# Editing a minibinder against a Cytophagales STAS/SEC14 domain-containing protein

The target was a STAS/SEC14 domain-containing protein from Cytophagales.

Target sequence: MTNSFATAKNHKVLLKRKNIIVEHNKELNYVYLRWVGYQKEADIKESGEEILKIFKTMDCKDILNDNREVKGPWNTAADWTVNDWFPRMIDAGMQKFAWVFPDNIFAELSATKAMPDNELVKKFNSYNEAEAWLQE

Starting binder: SEEEREKLKKRLRKSAKQLAKEIKNAKDPEERAKIRIELFLVVLFYVYVASGSGDSSDDDDEVIELLLEILRDA

The predicted pose of the binder on its target:
């Protein structure tokens, strides 16, 4: 049987904003978050609320968070992310959150500040390692 | 540590060079402004980190030249 669905063709777009694209990888059953460029605090919070709403409607428990294209600092949203957004995602049934970190220095420092101290959220330097972890 | 500081300096130099390239290639004025601000912050962070050693180098001069080029073009 051919698994000929290319990644883009097999993904259902759930949300598209200037700063983020959210997709469902149907084959491996995770929500894919691709953040792009400079991120304002308000945009992060708005996107986070929309992601939470979408996640609650899905029979899907895993997230691959891709920050490889994130630029600049977003540390003003870090406390909200770790102390408000992540707890609500966990309450909504999130089981694994694989976080692919950016090379950008200020984006990396922001992600580090937003990283919760629990085993559900794990840092990776590559997409492939993050995806493999979600399949364990 | 001194080892971590040198790794950070190297990373900041690479970032400054890449941002300088992105400024030249940016089409959108608002995007260019964001890149210029980030480059300014990278250079400030580099100077802060470099001042902790007391040593100067040709690499430090290169980062300063990138800043001056950006300010001259503004």
């Amino acid at each position: 049987m051919t698994n000929s669905f290319a990644t883009a063709k097999n993904h259902k777009v759930l949300l598209k904003r200037k700063n983020i694209i959210v997709e469902h990888n149907k084959e491996l059953n995770y929500v894919y978050l691709r953040w792009v460029g400079y991120q304002k605090e308000a945009d992060i919070k708005e996107s986070g609320e929309e992601i939470l709403k979408i996640f609650k409607t899905m029979d899907c428990k895993d997230i691959l968070n891709d920050n490889r294209e994130v630029k600049g600092p977003w540390n003003t949203a870090a406390d909200w992310t770790v102390n408000d957004w992540f707890p609500r995602m966990i309450d909504a049934g999130m089981q694994k959150f694989a976080w692919v970190f950016p090379d950008n220095i200020f984006a990396e420092l922001s992600a580090t500040k937003a990283m919760p101290d629990n085993e559900l959220v794990k840092k990776f330097n590559s997409y492939n390692e993050a995806e493999a972890w979600l399949q364990e | 540590s001194e080892e971590e500081r040198e790794k950070l300096k190297k990373r900041l130099r690479k970032s400054a060079k890449q941002l300088a390239k992105e400024i030249k290639n940016a089409k959108d004025p608002e995007e260019r402004a964001k890149i210029r601000i980030e480059l300014f912050l990278v250079v400030l962070f580099y100077v802060y980190v470099a001042s902790g050693s007391g040593d100067s180098s040709d690499d430090d001069d290169e980062v300063i030249e990138l800043l001056l080029e950006i300010l001259r073009d503004a």

Every structure and binding effect described here was predicted by computation rather than measured.

## Variant 1: R11I, K34V, E38M

Binding was modelled for R11I, K34V and E38M, which together hurt it badly relative to the starting design, the initial incumbent. Binder Arg11 had formed a salt bridge with target Glu108, hydrogen-bonded to the Asp103 backbone and rested against Ile105. Binder Lys34 had leaned on target Tyr38, while binder Glu38 had hydrogen-bonded to target Tyr38 and Asn104 and touched Phe106. The variant could not be placed reliably, perhaps because hydrophobic side chains could not replace those polar links.

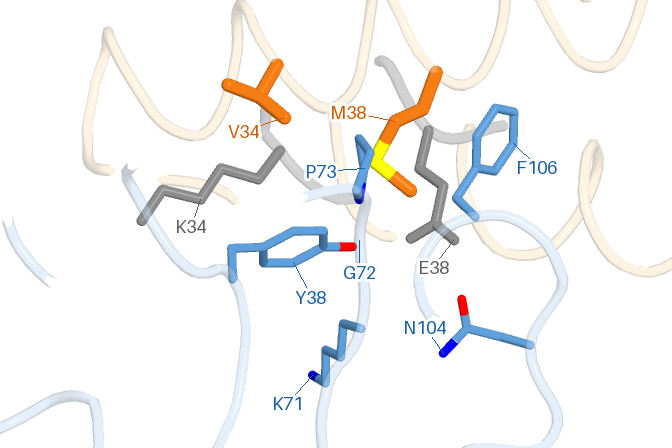
E38M and K34V near target Tyr38, Asn104 and Phe106, with old side chains gray, new ones orange and target residues blue. These views use one predicted model apiece and draw its polar contacts as dashes; the text counts only contacts that most of the models share.

## Variant 2: R11N, L19F, E38M

For predicted binding, R11N, L19F and E38M together were very harmful. They shortened binder residue 11, enlarged a leucine that had only grazed target Tyr38, and again removed the carboxylate of binder Glu38. No dependable binding mode emerged. E38M was a suspect, being shared with the previous variant, but both had also lost Arg11.

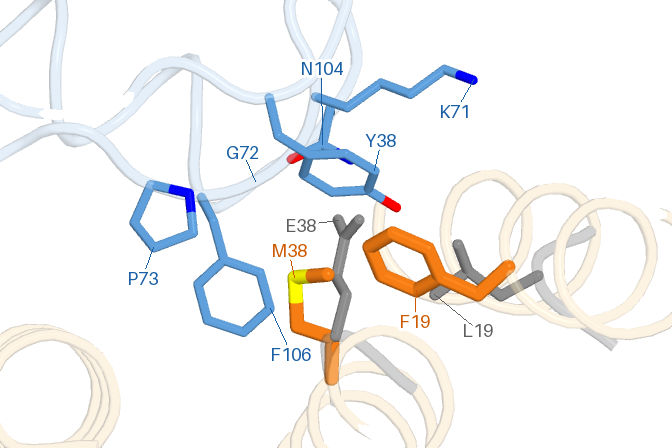
E38M and L19F near target Tyr38, Asn104 and Phe106.

## Variant 3: A20E, K34M

The computed binding verdict on A20E with K34M was an improvement, and this variant became the incumbent. Binder position 20 had no consistent target contact before or after. Met34, in the binder's second helix, lay against target Tyr38 as lysine had. An uncharged, flexible chain may have suited that aromatic ring better, though neither edit was tried alone.

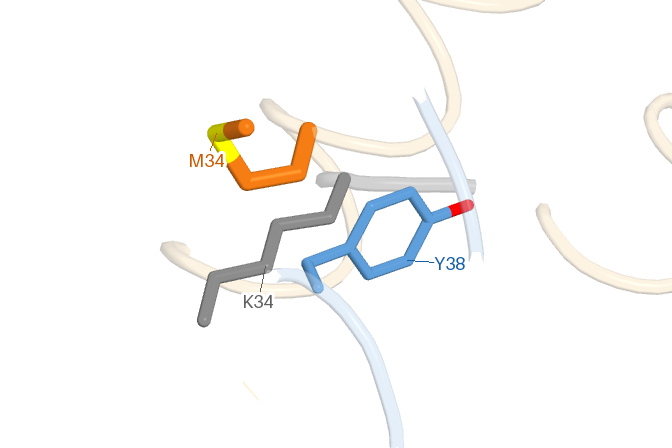
K34M beside target Tyr38.

## Variant 4: S15N

Bearing S15N, the binder was predicted to bind less strongly, so the incumbent stayed. Ser15, in the binder's first helix, had made no lasting contact, and asparagine only brushed target Asn104 and Ile105. An amide brought to an interface without finding hydrogen-bond partners may have cost more than it returned.

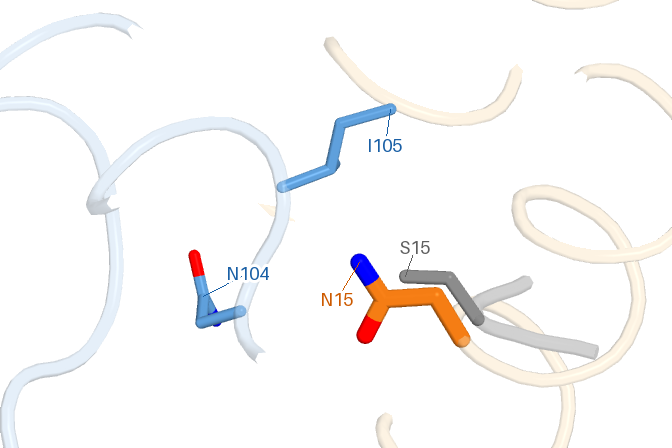
S15N beside target Asn104 and Ile105.

## Variant 5: K14R, S15N, V42L

With K14R, S15N and V42L in place, the modelled binder outbound the incumbent and replaced it. Binder Arg14 formed a salt bridge with target Asp103, where lysine had held no steady contact. This time binder Asn15 hydrogen-bonded to the target's Asp103 side chain and the backbone of Asp103 and Ile105, and sat against Asn104. Binder Leu42 met target Phe106, as valine had.

Elsewhere, binder Arg11 gained a hydrogen bond to the target's Pro102 backbone and a salt bridge with Asp103, and binder Glu22 settled against target Lys71. The accompanying edits may have positioned Asn15 to satisfy its amide, which it had not managed alone.

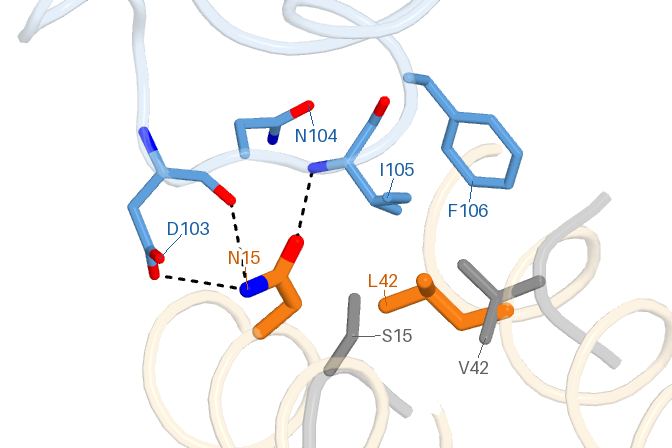
S15N and V42L with target Asp103, Asn104, Ile105 and Phe106.

## Variant 6: R11S, E38Q

When R11S and E38Q were made, predicted binding stayed about level, and neither was kept. Binder Ser11 lost all of arginine's polar contacts and scarcely reached target Ile105. Binder Gln38 retained the contacts with target Tyr38, Asn104 and Phe106, but not glutamate's hydrogen bond to the Gly72 backbone. Binder Asn15 also lost its bond to the target's Asp103 side chain, and binder Glu22 and Glu31 their salt bridges with target Lys71. A level result despite these losses suggested that one edit might be offsetting the other.

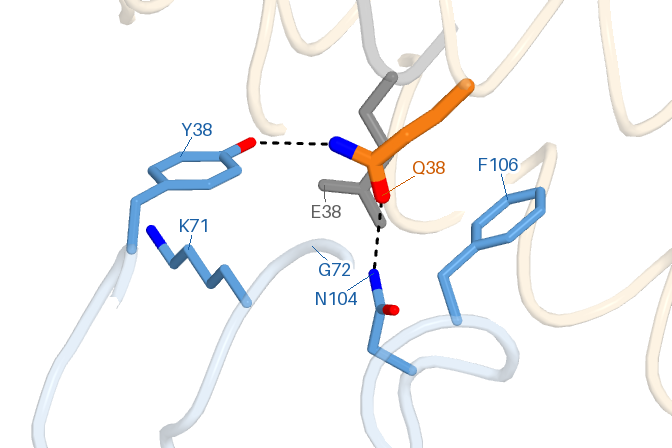
E38Q with target Tyr38, Gly72, Asn104 and Phe106.

## Variant 7: I35Q

Binding was computed for I35Q, which hurt it, and the edit was dropped. Both side chains lay against target Tyr38, but binder Arg11 and Glu38 lost their hydrogen bonds to the target backbone at Pro102 and Gly72, respectively, and binder Glu22 no longer packed against target Lys71. Replacing a branched hydrophobe with a longer polar chain may have shifted how the helices sat.

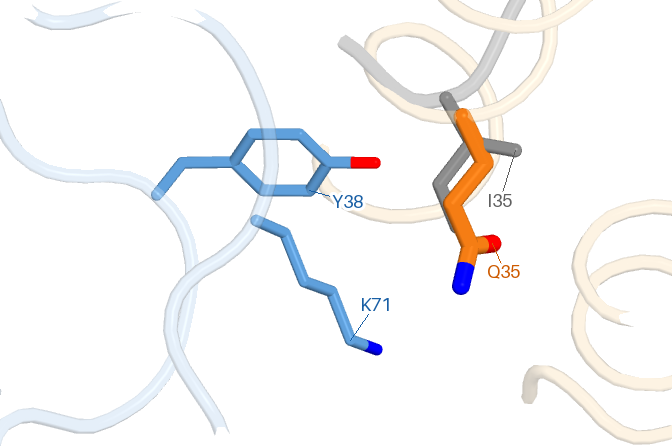
I35Q with target Tyr38 and Lys71.

## Variant 8: R11M, E31M, L41K

For modelled binding, the combination of R11M, E31M and L41K was severely harmful, and the incumbent stood. No trustworthy placement was found. Methionines could not reproduce binder Arg11's polar network or binder Glu31's salt bridge with target Lys71, and L41K put a charge where leucine had covered target Phe106. Any of these could have contributed.

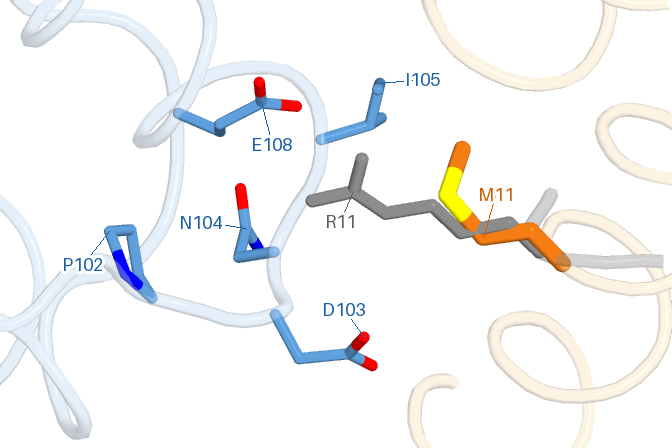
R11M, with the variant laid onto the incumbent's pose, near target Pro102, Asp103, Ile105 and Glu108.

## Variant 9: D28W

The verdict on D28W was weaker predicted binding, so it was discarded. Asp28, in a binder loop, had lightly touched target Lys18, whereas tryptophan found no stable partner. Binder Glu38 gained packing against target Tyr38, but binder Ile35 lost it, and binder Glu30 and Glu31 lost their respective salt bridges with target Lys40 and Lys71. The bulky ring may have disturbed the start of the second helix.

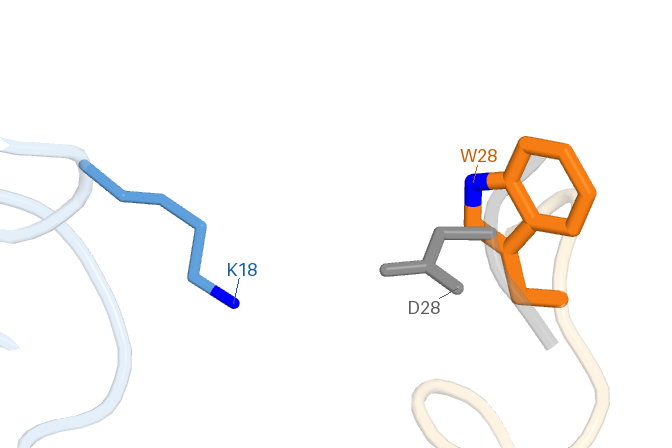
D28W near target Lys18.

## Variant 10: E38Q

Carrying E38Q alone, the binder was expected to bind more strongly, and it became the incumbent. Binder Gln38 kept the hydrogen bonds to target Tyr38 and Asn104 and the contact with Phe106, while trading the Gly72 backbone bond for packing against Pro73. Binder Met34 also reached target Pro73, although binder Glu31 lost its salt bridge with target Lys71 and binder Ile35 eased off target Tyr38.

A neutral amide probably offered similar hydrogen bonding without the cost of burying a charge between aromatic rings. The result also implied that R11S had cancelled this benefit in variant 6.

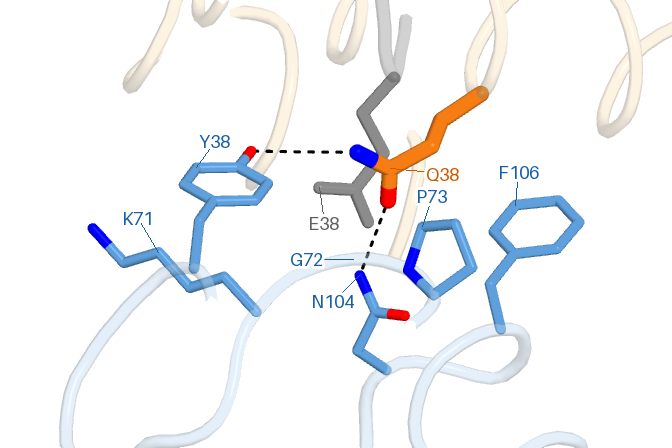
E38Q with target Tyr38, Gly72, Pro73, Asn104 and Phe106.

## Variant 11: R11Q, K27T, E30Y, E31N

With R11Q, K27T, E30Y and E31N in place, the binder was predicted to outbind the incumbent, and all were carried forward. Binder Gln11 gave up arginine's salt bridges and its bond to target Pro102, but still held the Asp103 backbone, touched Ile105 and reached Glu108 through a hydrogen bond. Binder Tyr30 lay along target Lys40 in place of a salt bridge. Binder Asn31 rested on target Tyr38 as glutamate had, and binder position 27 remained without a steady partner.

No single edit could take the credit, but position 11 evidently did not need a positive charge in this setting.

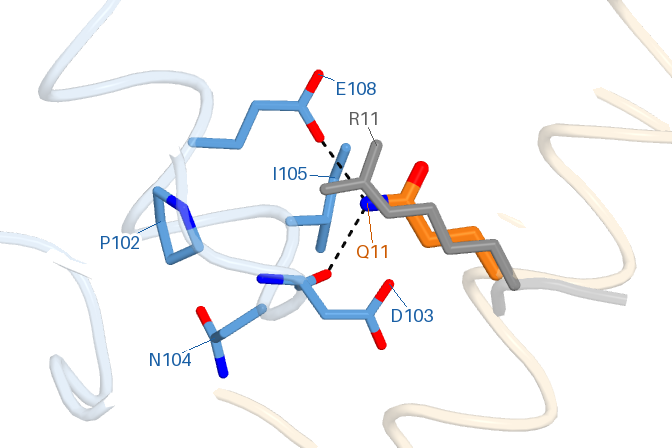
R11Q with target Pro102, Asp103, Ile105 and Glu108.

## Variant 12: N15Q, Y30H, N31D, A50S

When N15Q, Y30H, N31D and A50S were made, computed binding went down sharply, and the incumbent remained. Binder Gln15 kept contact with target Asn104 and the Ile105 backbone but lost the hydrogen bonds to Asp103, and binder Gln11 lost its bond to target Glu108. Binder His30 and Asp31 still met target Lys40 and Tyr38, respectively, while binder position 50 stayed out of contact. Glutamine was plausibly too long for the site asparagine had fitted, though the new charge at 31 could also have mattered.

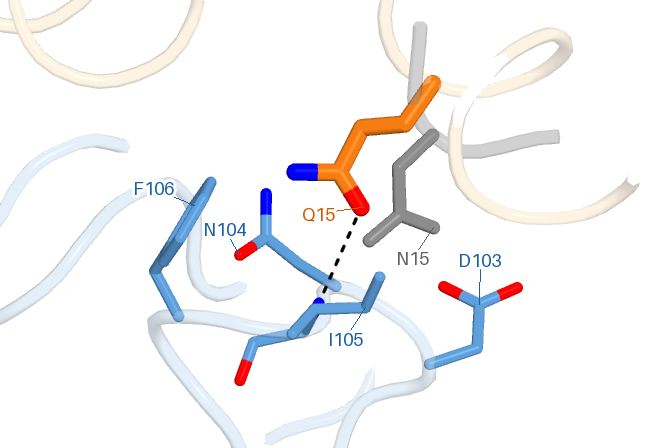
N15Q with target Asp103, Asn104 and Ile105.

## Variant 13: V63L, R72A

Binding was modelled for V63L with R72A, which hurt it, so both were dropped. These positions in the binder's third helix had no regular target contact before or after, leaving the decline unexplained by the interface.

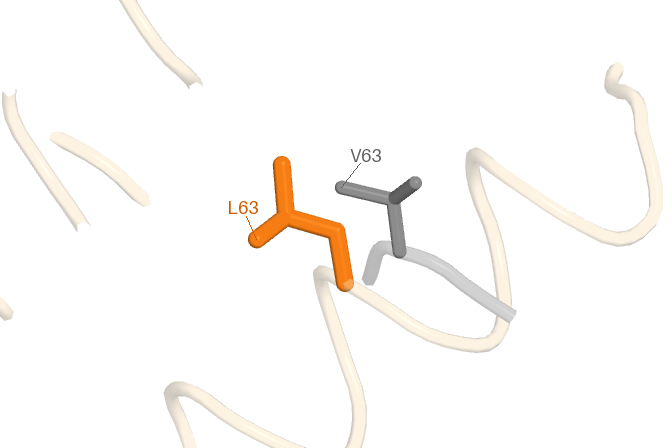
V63L, with no target residue close enough to draw.

## Variant 14: E22D, I64L

For predicted binding, E22D with I64L was essentially inconsequential, and the incumbent was retained. The shorter binder Asp22 kept the salt bridge with target Lys71 but lost glutamate's packing against it, and binder position 64 stayed off the interface. Charge may have mattered more than reach at 22.

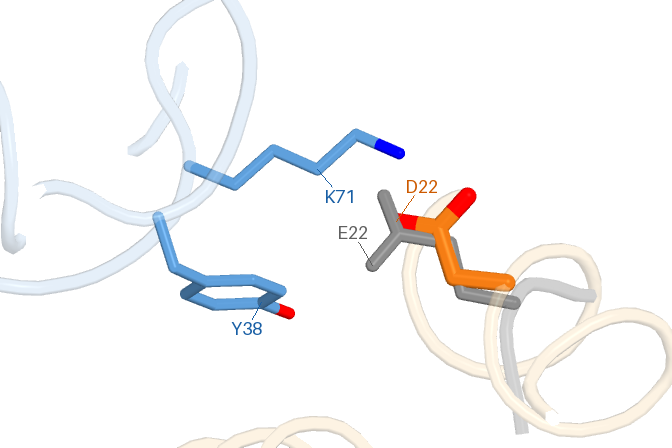
E22D with target Tyr38 and Lys71.

## Variant 15: E22W, N31I, I35T, Q38N

The computed binding verdict on E22W, N31I, I35T and Q38N was much worse, and none was kept. Binder Trp22 spread over target Gly37, Tyr38 and Lys71 at the expense of the salt bridge. Binder Ile31 only skimmed target Tyr38, while binder Thr35 gained hydrogen bonds to it. Binder Asn38 still touched target Phe106 but no longer bonded to Tyr38 or Asn104, and binder Met34 left target Pro73. The shorter amide at 38 probably lacked the necessary reach, although its effect was not isolated.

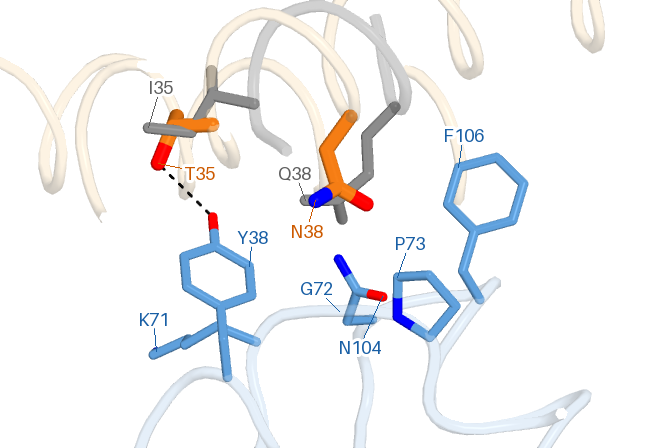
Q38N and I35T with target Tyr38, Pro73, Asn104 and Phe106.

## Variant 16: R14Q, L19Q, L42F, F45L

Bearing R14Q, L19Q, L42F and F45L, the binder was predicted to bind far less strongly, and the variant was set aside. Its position on the target was too uncertain to read contacts from. The edits removed the charge paired with target Asp103, made a residue near target Tyr38 polar, and exchanged the side chains that had met target Phe106 and Ile105. Shape may have mattered at binder positions 42 and 45, since both stayed hydrophobic, but the other edits could equally have been responsible.

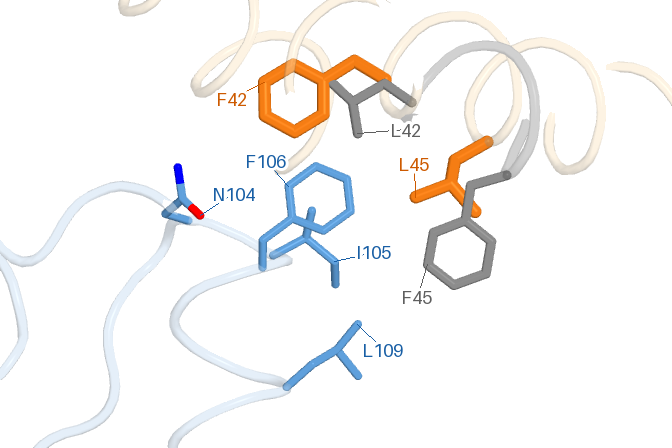
L42F and F45L near target Ile105, Phe106 and Leu109.

## Variant 17: R5K, I64L

With R5K and I64L in place, the binder roughly matched the incumbent in predicted binding and did not replace it. Both were conservative edits at positions with no persistent target contact, consistent with the flat result.

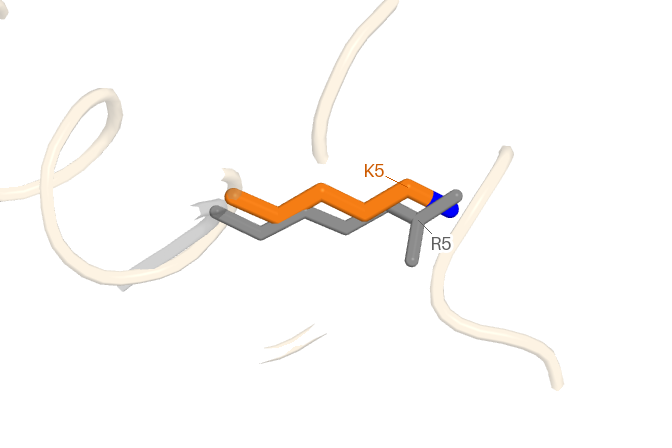
R5K, with no target residue near enough to show.

## Variant 18: E4A, I35T

When E4A and I35T were made, predicted binding fell steeply, and the incumbent stood. Binder position 4 had no steady contact either way. Binder Thr35 again hydrogen-bonded to target Tyr38, which isoleucine had only grazed, and binder Met34 again lost target Pro73. Both variants containing I35T showed this trade and fared much worse, suggesting that the new bonds came with a poorer overall fit, though I35T was never tried alone.

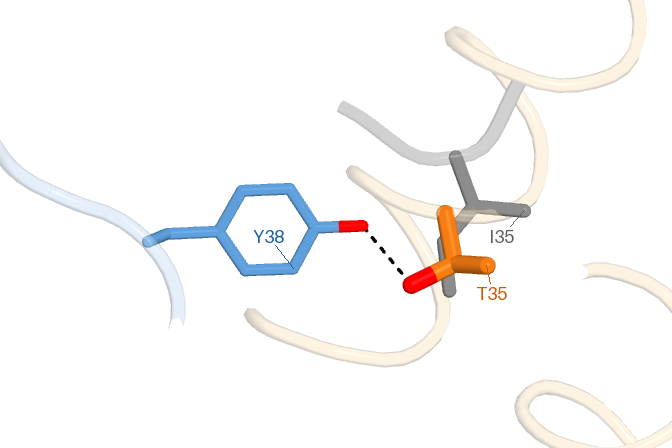
I35T beside target Tyr38.

## The final design

The best design was variant 11, predicted to bind far better than the start, with a confidently modelled interface. It carried R11Q, K14R, S15N, A20E, K27T, E30Y, E31N, K34M, E38Q and V42L.

Final binder: SEEEREKLKKQLRRNAKQLEKEIKNATDPYNRAMIRIQLFLLVLFYVYVASGSGDSSDDDDEVIELLLEILRDA

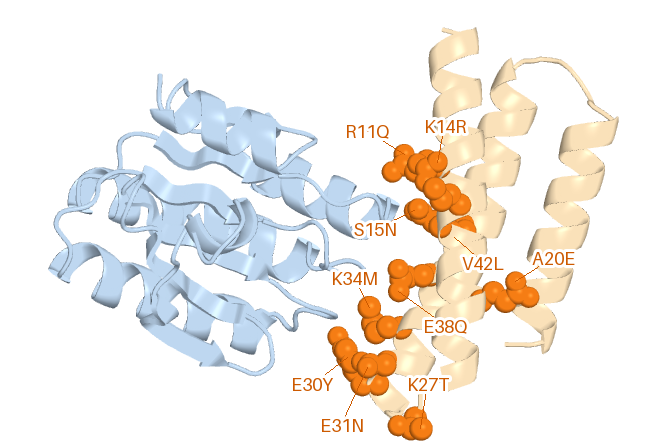
The final complex, with the target pale blue, the binder pale orange and side chains that differ from the start as orange spheres.

## What this target wants from a binder

On the binder's first helix, the predictions favored polar side chains of suitable length facing target Asp103 to Glu108. Gln11 spanned the Asp103 backbone and Glu108, Arg14 paired with Asp103, and Asn15 bonded to Asp103 and the Ile105 backbone, though only once Arg14 and Leu42 accompanied it. Either acidic residue at binder position 22 could pair with target Lys71.

On the second helix, the clearest preference was for neutral glutamine at 38, hydrogen-bonding to target Tyr38 and Asn104. The favored design surrounded it with packing: binder Met34 on target Tyr38 and Pro73, binder Leu41 and Leu42 on target Phe106, and binder Phe45, with Leu12 from the first helix, on target Ile105. Binder Tyr30 and Asn31 extended the interface over target Lys40 and Tyr38.

The predictions disfavored glutamine at binder position 35, tryptophan at 28 and, by comparison between variants, serine at 11. With less certainty, because the edits came in groups, they also argued against hydrophobic residues at 11, glutamine at 15, threonine at 35, methionine or asparagine at 38, lysine at 41, and exchanging the side chains at 42 and 45.